# Fitting a nanobody to a Prevotellaceae DUF3828 protein

How can a binder cover exposed hydrophobic side chains when acidic groups and polar loop backbone lie among them? Burying nonpolar surface is favorable, but polar atoms stripped of water need new partners. This site on a DUF3828 domain-containing protein from Prevotellaceae poses that problem.

Target sequence: MNKMKIYLIVCFFYVSLLPIQAQDSNAEFFFKKVLTCNTRIWESKTSPDSINKQLIDLYQKTCTKRLFGKLVNELKQNGLDHDLITSDYGFDKHSLKTINVSKYSFNIYRVSYQVFMPDINGKQKKYDVVLYYEIKMVNKNFKINGISVLLENGTICRIV

Starting nanobody: QVQLVESGGGLVQPRGSLRLSCAASGFYRRIFYVSWYRQAPGKEREMVSTIDIPDGDTNYSDSVKGRFTISRDNAKNTVYLHMNSLKPEDTAVYYCNAKLRNSNPWGQGTQVTVSS

A model of the two together, with the target as the first chain:
């Protein structure tokens, strides 16, 4: 049965034929997947212990060893107090539709999107979010090594 | 770990003015809006004023509209409540409260006393 081999060859061949576009697309797909998975875990209606286990598993798969250690320590110290991957700025289904991923500098990606939150009057309001992720390649896999946020005062602040 | 510290309370004569400050720490976490509340002895805590941190939109309770002004200084991570034309009825402990994604931390409060 050669259908699986043919599929894998075609998939690899596409990556070879579109080297620049595939490399840019790989970063975009990575962040979309991480942010979507993170949000699904946070919104699950399972026990806090189950949510913690799923977050730790996500961090282990998507972060460097250094960042993983810091995030697990934050989770132990503060519990499910805030969303560490987005620095509590959030990510929702509208965010996935509005996400823009671009290279900011050497190994740093700028990720922008909109998120919904109730405003001061209880009406749903769109808020702009800009995050900066430092990436390292570890065994040919994307790993987040640092997270920074664009603050309301216009400065970029390294969170972790 | 957002912490809020109020200051600027005190004793003031009627028709006087005070400016309260709410200084926030831990700004790597998103604060969507900040509210001032007040509580007089034996009364329920009531909202006084709220400000949206990203865009500066405001609202006020009817009891303070036209006398109080809320403002923000995002560079200093501080929200102000400028209180004018103070009345004895404004006597209360004033608290700031911040809305984050998953929490609503409170400050410890600052006493405002308007003499009768």
């Amino acid at each position: 049965m050669n259908k699986m081999k043919i599929y894998l060859i075609v998939c690899f061949f596409y990556v070879s034929l579109l080297p620049i576009q595939a490399q840019d697309s790989n970063a975009e797909f990575f962040f979309k997947k991480v942010l979507t998975c993170n949000t699904r875990i946070w919104e699950s209606k399972t026990s806090p212990d189950s949510i913690n286990k799923q977050l730790i598993d996500l961090y282990q798969k998507t972060c460097t060893k250094r960042l993983f250690g810091k995030l697990v320590n934050e989770l132990k110290q503060n519990g499910l107090d805030h969303d560490l991957i987005t620095s509590d700025y959030g990510f929702d289904k509208h965010s996935l539709k509005t996400i823009n991923v671009s290279k900011y500098s050497f190994n740093i990606y700028r990720v922008s999107y909109q998120v919904f939150m109730p405003d001061i009057n209880g009406k749903q309001k769109k808020y702009d979010v800009v995050l900066y992720y430092e990436i390292k390649m570890v065994n040919k896999n994307f790993k987040i090594n640092g997270i920074s946020v664009l603050l309301e005062n216009g400065t970029i602040c390294r969170i972790v | 770990q957002v912490q809020l510290v109020e200051s600027g309370g005190g004793l003031v004569q009627p028709r006087g003015s005070l400016r309260l400050s709410c200084a926030a720490s831990g700004f790597y976490r998103r604060i969507f809006y900040v509210s001032w509340y007040r509580q007089a002895p034996g009364k329920e805590r009531e909202m006084v004023s709220t400000i949206d941190i990203p865009d500066g939109d405001t609202n006020y309770s009817d009891s303070v509209k036209g006398r109080f002004t809320i403002s923000r200084d995002n560079a200093k991570n501080t929200v102000y409540l400028h209180m004018n034309s103070l009345k004895p009825e404004d006597t209360a402990v004033y608290y700031c409260n911040a809305k984050l994604r998953n929490s609503n931390p409170w400050g410890q409060g600052t006493q405002v006393t308007v003499s009768s």

All structures here are computed models, and the outcomes are predictions drawn from them rather than measurements. Numbering is sequential along each chain, not an antibody scheme. Every substitution is in the binder, and each variant is built on and compared with the running best, initially the starting nanobody.

## F32D

What happens when F32D puts an acid in CDR1?

Result: The variant is predicted to bind far worse and is dropped. Binder F32 lies against target M117 and Y127, whereas the variant cannot be placed reliably. A short, charged side chain probably suits this hydrophobic surface poorly.

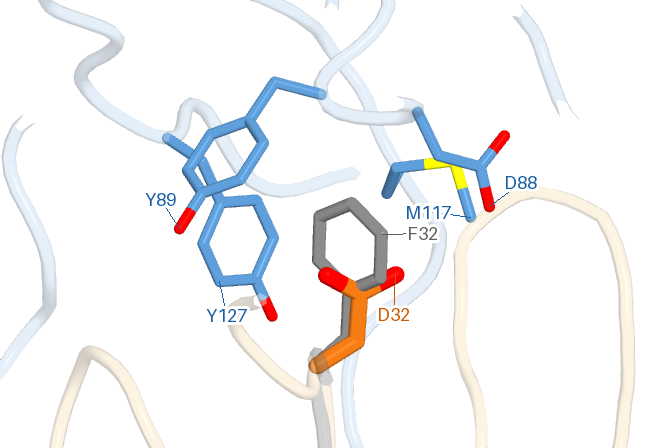
F32D laid onto the earlier pose, with the old side chain gray, the new one orange and target D88, Y89, M117 and Y127 blue. Only one of the repeated predictions is pictured each time, with dashes for its possible hydrogen bonds; the text counts only contacts that most of the models share.

## F32Y

What does adding a hydroxyl through F32Y do?

Result: It outperforms the start in silico and becomes the running best. The ring still meets target M117 and Y127 and adds a hydrogen bond to the target's Y89 backbone. That gain apparently outweighs the lost bond between binder N102 and target D88.

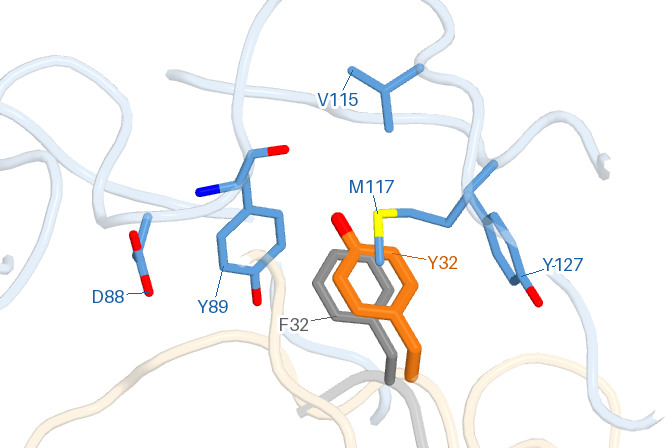
F32Y beside target Y89, V115, M117 and Y127.

## Y32V

How does the smaller, branched side chain of Y32V fare?

Result: It comes out far behind in the prediction. Valine reaches target M117 and Y127 but cannot bond to the Y89 backbone, and binder N59 loses hydrogen bonds to target I120 and N121. Hydrophobicity alone seems insufficient here.

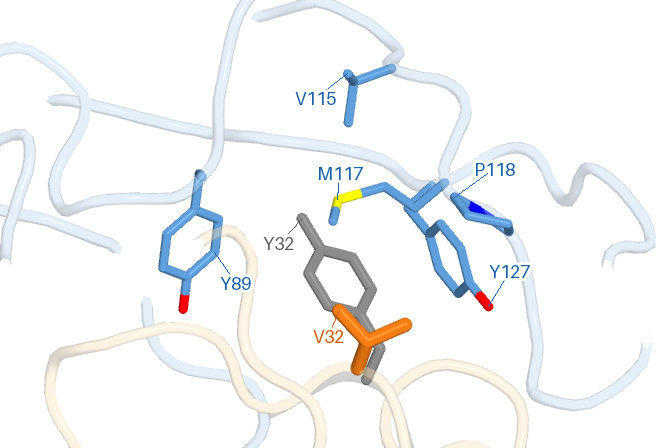
Y32V beside target Y89, M117 and Y127.

## Y32V/T50D

What if Y32V comes with T50D in CDR2?

Result: The pair is predicted to bind worse. Binder V32 only grazes target M117 and P118, while D50, like threonine, rests against target I120. Binder D52 loses its salt bridge to target K125. The setback is milder than with Y32V alone, which the contacts do not explain.

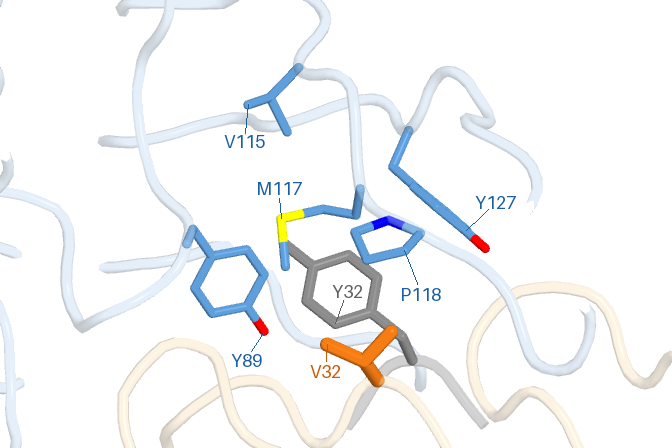
Y32V near target M117, P118 and Y127.

## L100F

How does an aromatic ring in CDR3, L100F, affect the complex?

Result: It is predicted to destabilize the complex. Leucine merely brushes target M117, and phenylalanine only skims M117 and D88. Binder N59 loses its bond to the target's I120 backbone, but no local contact explains the decline.

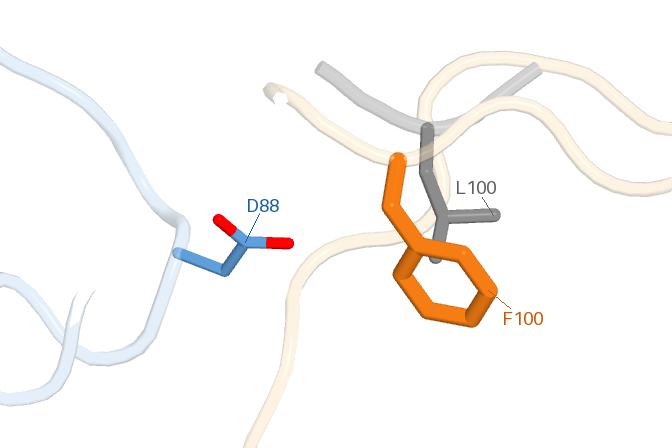
L100F near target D88.

## Y32F/R101P

What follows from Y32F in CDR1 with R101P in CDR3?

Result: The variant underperforms in silico. Removing the hydroxyl forfeits the bond to the target's Y89 backbone, and proline touches target D88 and G90 where arginine touched G90 and M117. Since undoing F32Y should itself cost something, proline's share is unclear.

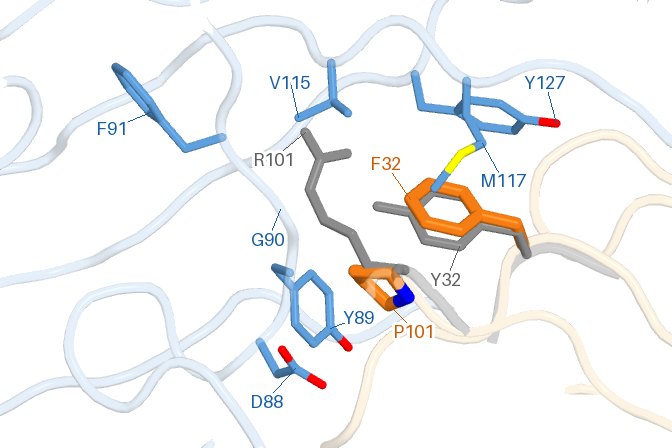
Y32F/R101P among target D88, Y89, G90, M117 and Y127.

## Y33L/R101F

How do Y33L in CDR1 and R101F in CDR3 fare together?

Result: They come out ahead in the prediction and join Y32 in the running best. Binder F101 keeps arginine's contacts with target G90 and M117 and adds Y89 and V115. Binder L33 keeps target D119 but leaves I120. Broader nonpolar burial by the new ring is a plausible cause, though neither substitution is tested alone.

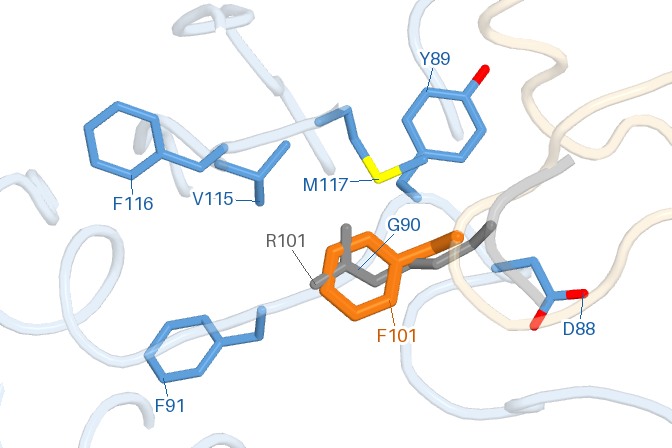
R101F beside target Y89, G90, V115 and M117.

## Y32Q/T58D

What do the polar substitutions Y32Q in CDR1 and T58D in CDR2 bring?

Result: Predicted binding is far worse. Glutamine retains target M117 and Y127 but loses V115 and the Y89 backbone bond, and binder D52 loses its salt bridge to target K125. Binder position 58 hardly reaches the target either way, so the missing tyrosine is the likelier cause.

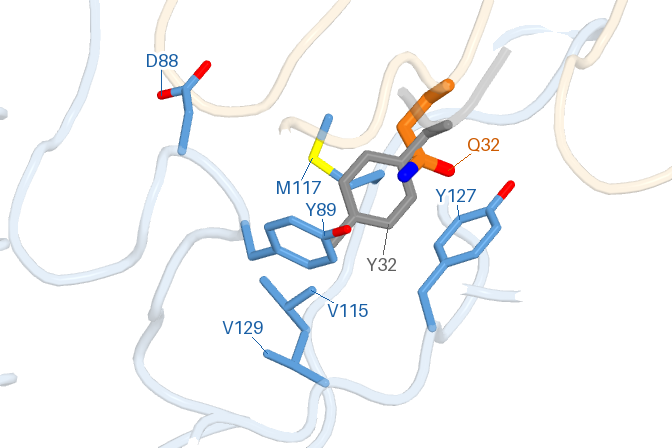
Y32Q beside target Y89, V115, M117 and Y127.

## D57V/F101I

What about branched hydrophobic side chains, D57V in CDR2 and F101I in CDR3?

Result: The variant underperforms by a wide margin in silico, with no dependable binding pose. Binder D57 sat at the fringe of target I120 and K125, while F101 covered target Y89, G90, V115 and M117. Losing the ring may matter more, but the effects cannot be separated.

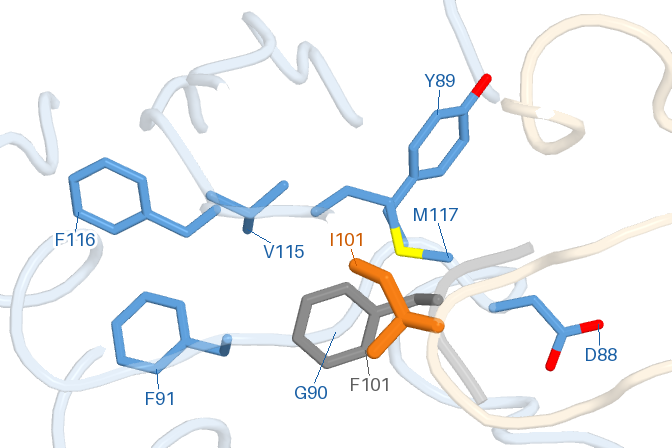
F101I with target Y89, G90, V115 and M117.

## F27K/R29G

What happens when F27K/R29G moves a positive charge along CDR1?

Result: The pair is predicted to stabilize the complex and is carried forward. Binder F27 had no steady partner, whereas K27 forms a salt bridge with target E74 and touches I159. Binder G29 trades arginine's salt bridges to target D81 and D88 for a backbone-to-backbone hydrogen bond with S87. Between them, binder Y28 gains a hydrogen bond to target E74. Glycine's flexibility may let the loop settle differently, though the credit belongs to the pair.

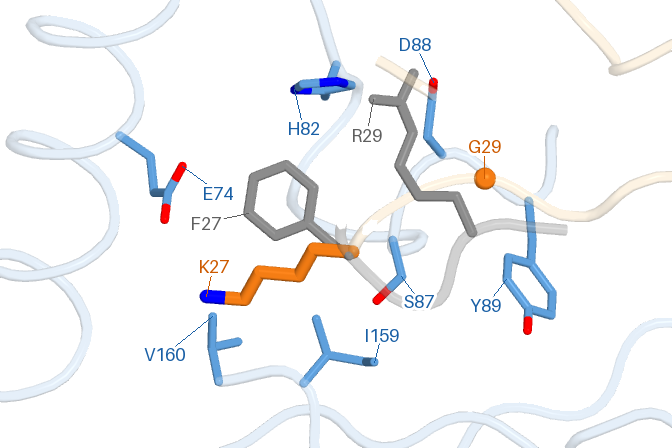
F27K/R29G near target E74, H82, S87, D88 and I159.

## G29D/N59G

How does the design respond to G29D in CDR1 with N59G in CDR2?

Result: It falls behind in the prediction. Binder D29 bonds to target H82 instead of the S87 backbone, and binder Y28 loses target E74. Binder G59 gives up asparagine's bond to the target's I120 backbone. Either substitution could be responsible.

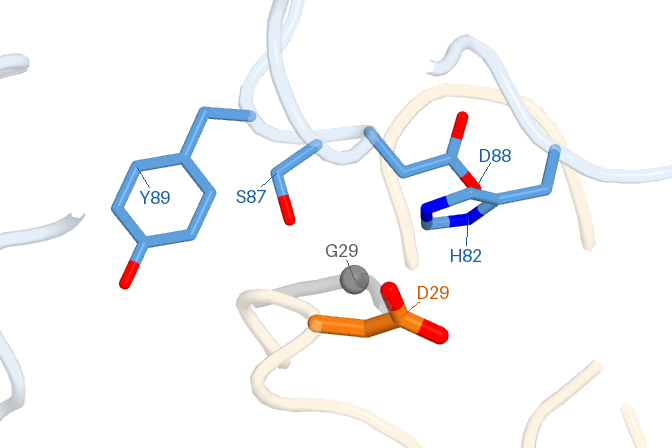
G29D beside target H82, S87 and D88.

## Y28A/L100W

What comes of shrinking a CDR1 residue and enlarging one in CDR3, Y28A/L100W?

Result: The variant is predicted to bind far worse. Binder Y28 lay against target E74, H82, L84, S87 and I159, while alanine scarcely reaches I159. Tryptophan, like leucine, only brushes target M117. The vacated tyrosine site probably dominates, although this pairing cannot prove it.

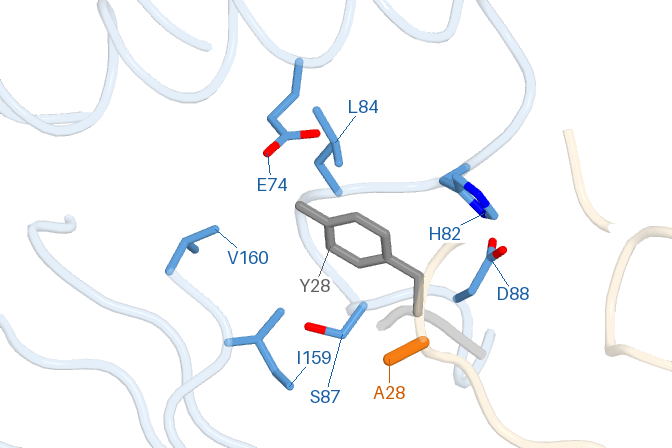
Y28A among target E74, H82, L84, S87 and I159.

## P54F/D57N

What does P54F/D57N do in CDR2?

Result: It underperforms the running best in silico. Binder F54 keeps proline's contact with target Y127 and adds E152, while binder N57 stays peripheral. The contacts do not explain the outcome; losing proline's rigidity might contribute.

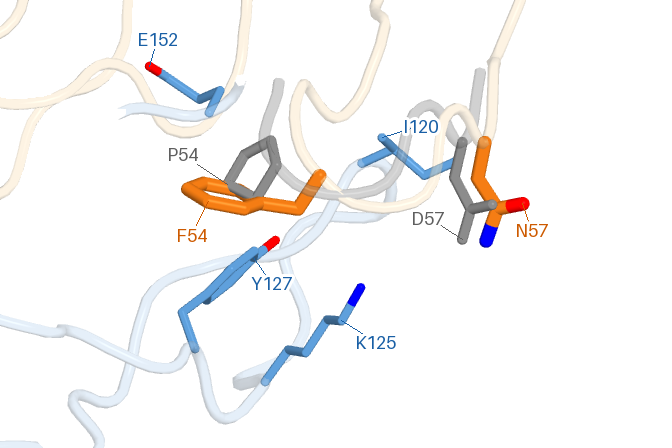
P54F/D57N near target I120, K125, Y127 and E152.

## Y28W

How does the larger ring of Y28W fare in CDR1?

Result: It comes out about level in the prediction, so tyrosine stays. Tryptophan covers the same target residues plus V160 but lacks the hydrogen bond to E74, while binder K27 gains one to the target's I159 backbone. These changes may offset each other.

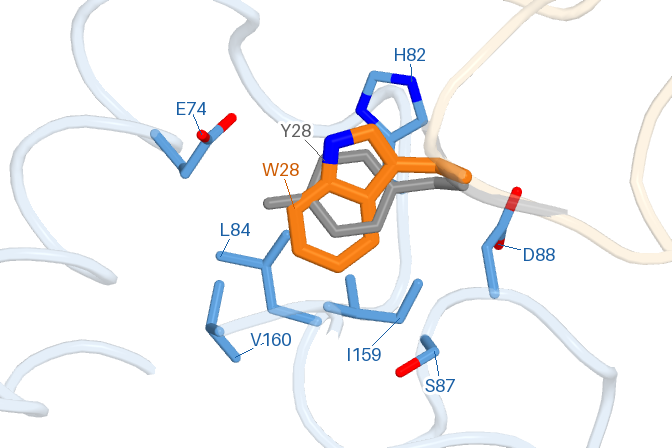
Y28W among target E74, H82, L84, I159 and V160.

## G29E

What is the effect of G29E, an acid in CDR1?

Result: It is predicted to destabilize the complex. Glutamate lies against target D88, the backbone bond to target S87 disappears, and binder Y28 again loses target E74. Charge repulsion and reduced backbone freedom would each fit both this result and the G29D variant.

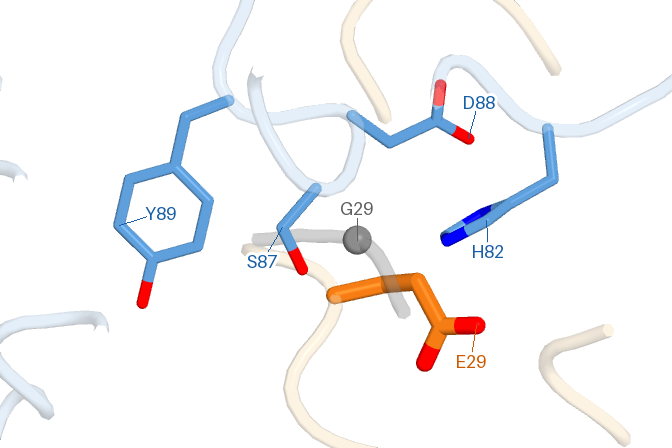
G29E beside target H82, S87 and D88.

## The overall best: F27K/R29G/F32Y/Y33L/R101F

This design is predicted to bind far better than the start, with a confidently modelled interface.

Final sequence: QVQLVESGGGLVQPRGSLRLSCAASGKYGRIYLVSWYRQAPGKEREMVSTIDIPDGDTNYSDSVKGRFTISRDNAKNTVYLHMNSLKPEDTAVYYCNAKLFNSNPWGQGTQVTVSS

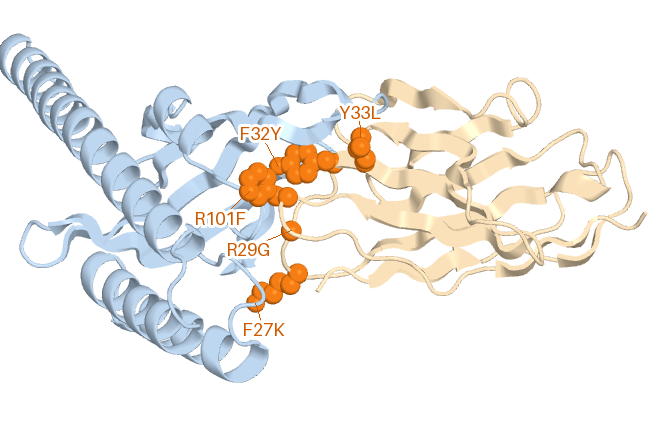
The whole final complex, with the target pale blue, the binder pale orange and side chains that differ from the start as orange spheres.

## What does this target want from a binder?

The predictions favor aromatic rings on the hydrophobic patches, with hydrogen bonds to nearby target backbone. The clearest case is tyrosine at binder position 32, covering target V115, M117 and Y127 while bonding to Y89. Binder position 28 accepts tyrosine or tryptophan. Phenylalanine at 101 with leucine at 33, and lysine at 27 with glycine at 29, are favored as pairs.

The modelled interface also retains salt bridges from binder R30 to target E152 and from binder D52 and D55 to target K125, plus binder N59's hydrogen bond to target I120.

In the binder, the predictions argue against nonaromatic residues at 32, acids at 29 and extra bulk at 100. Less directly, they discourage removing the rings at 28 and 101 or the proline at 54.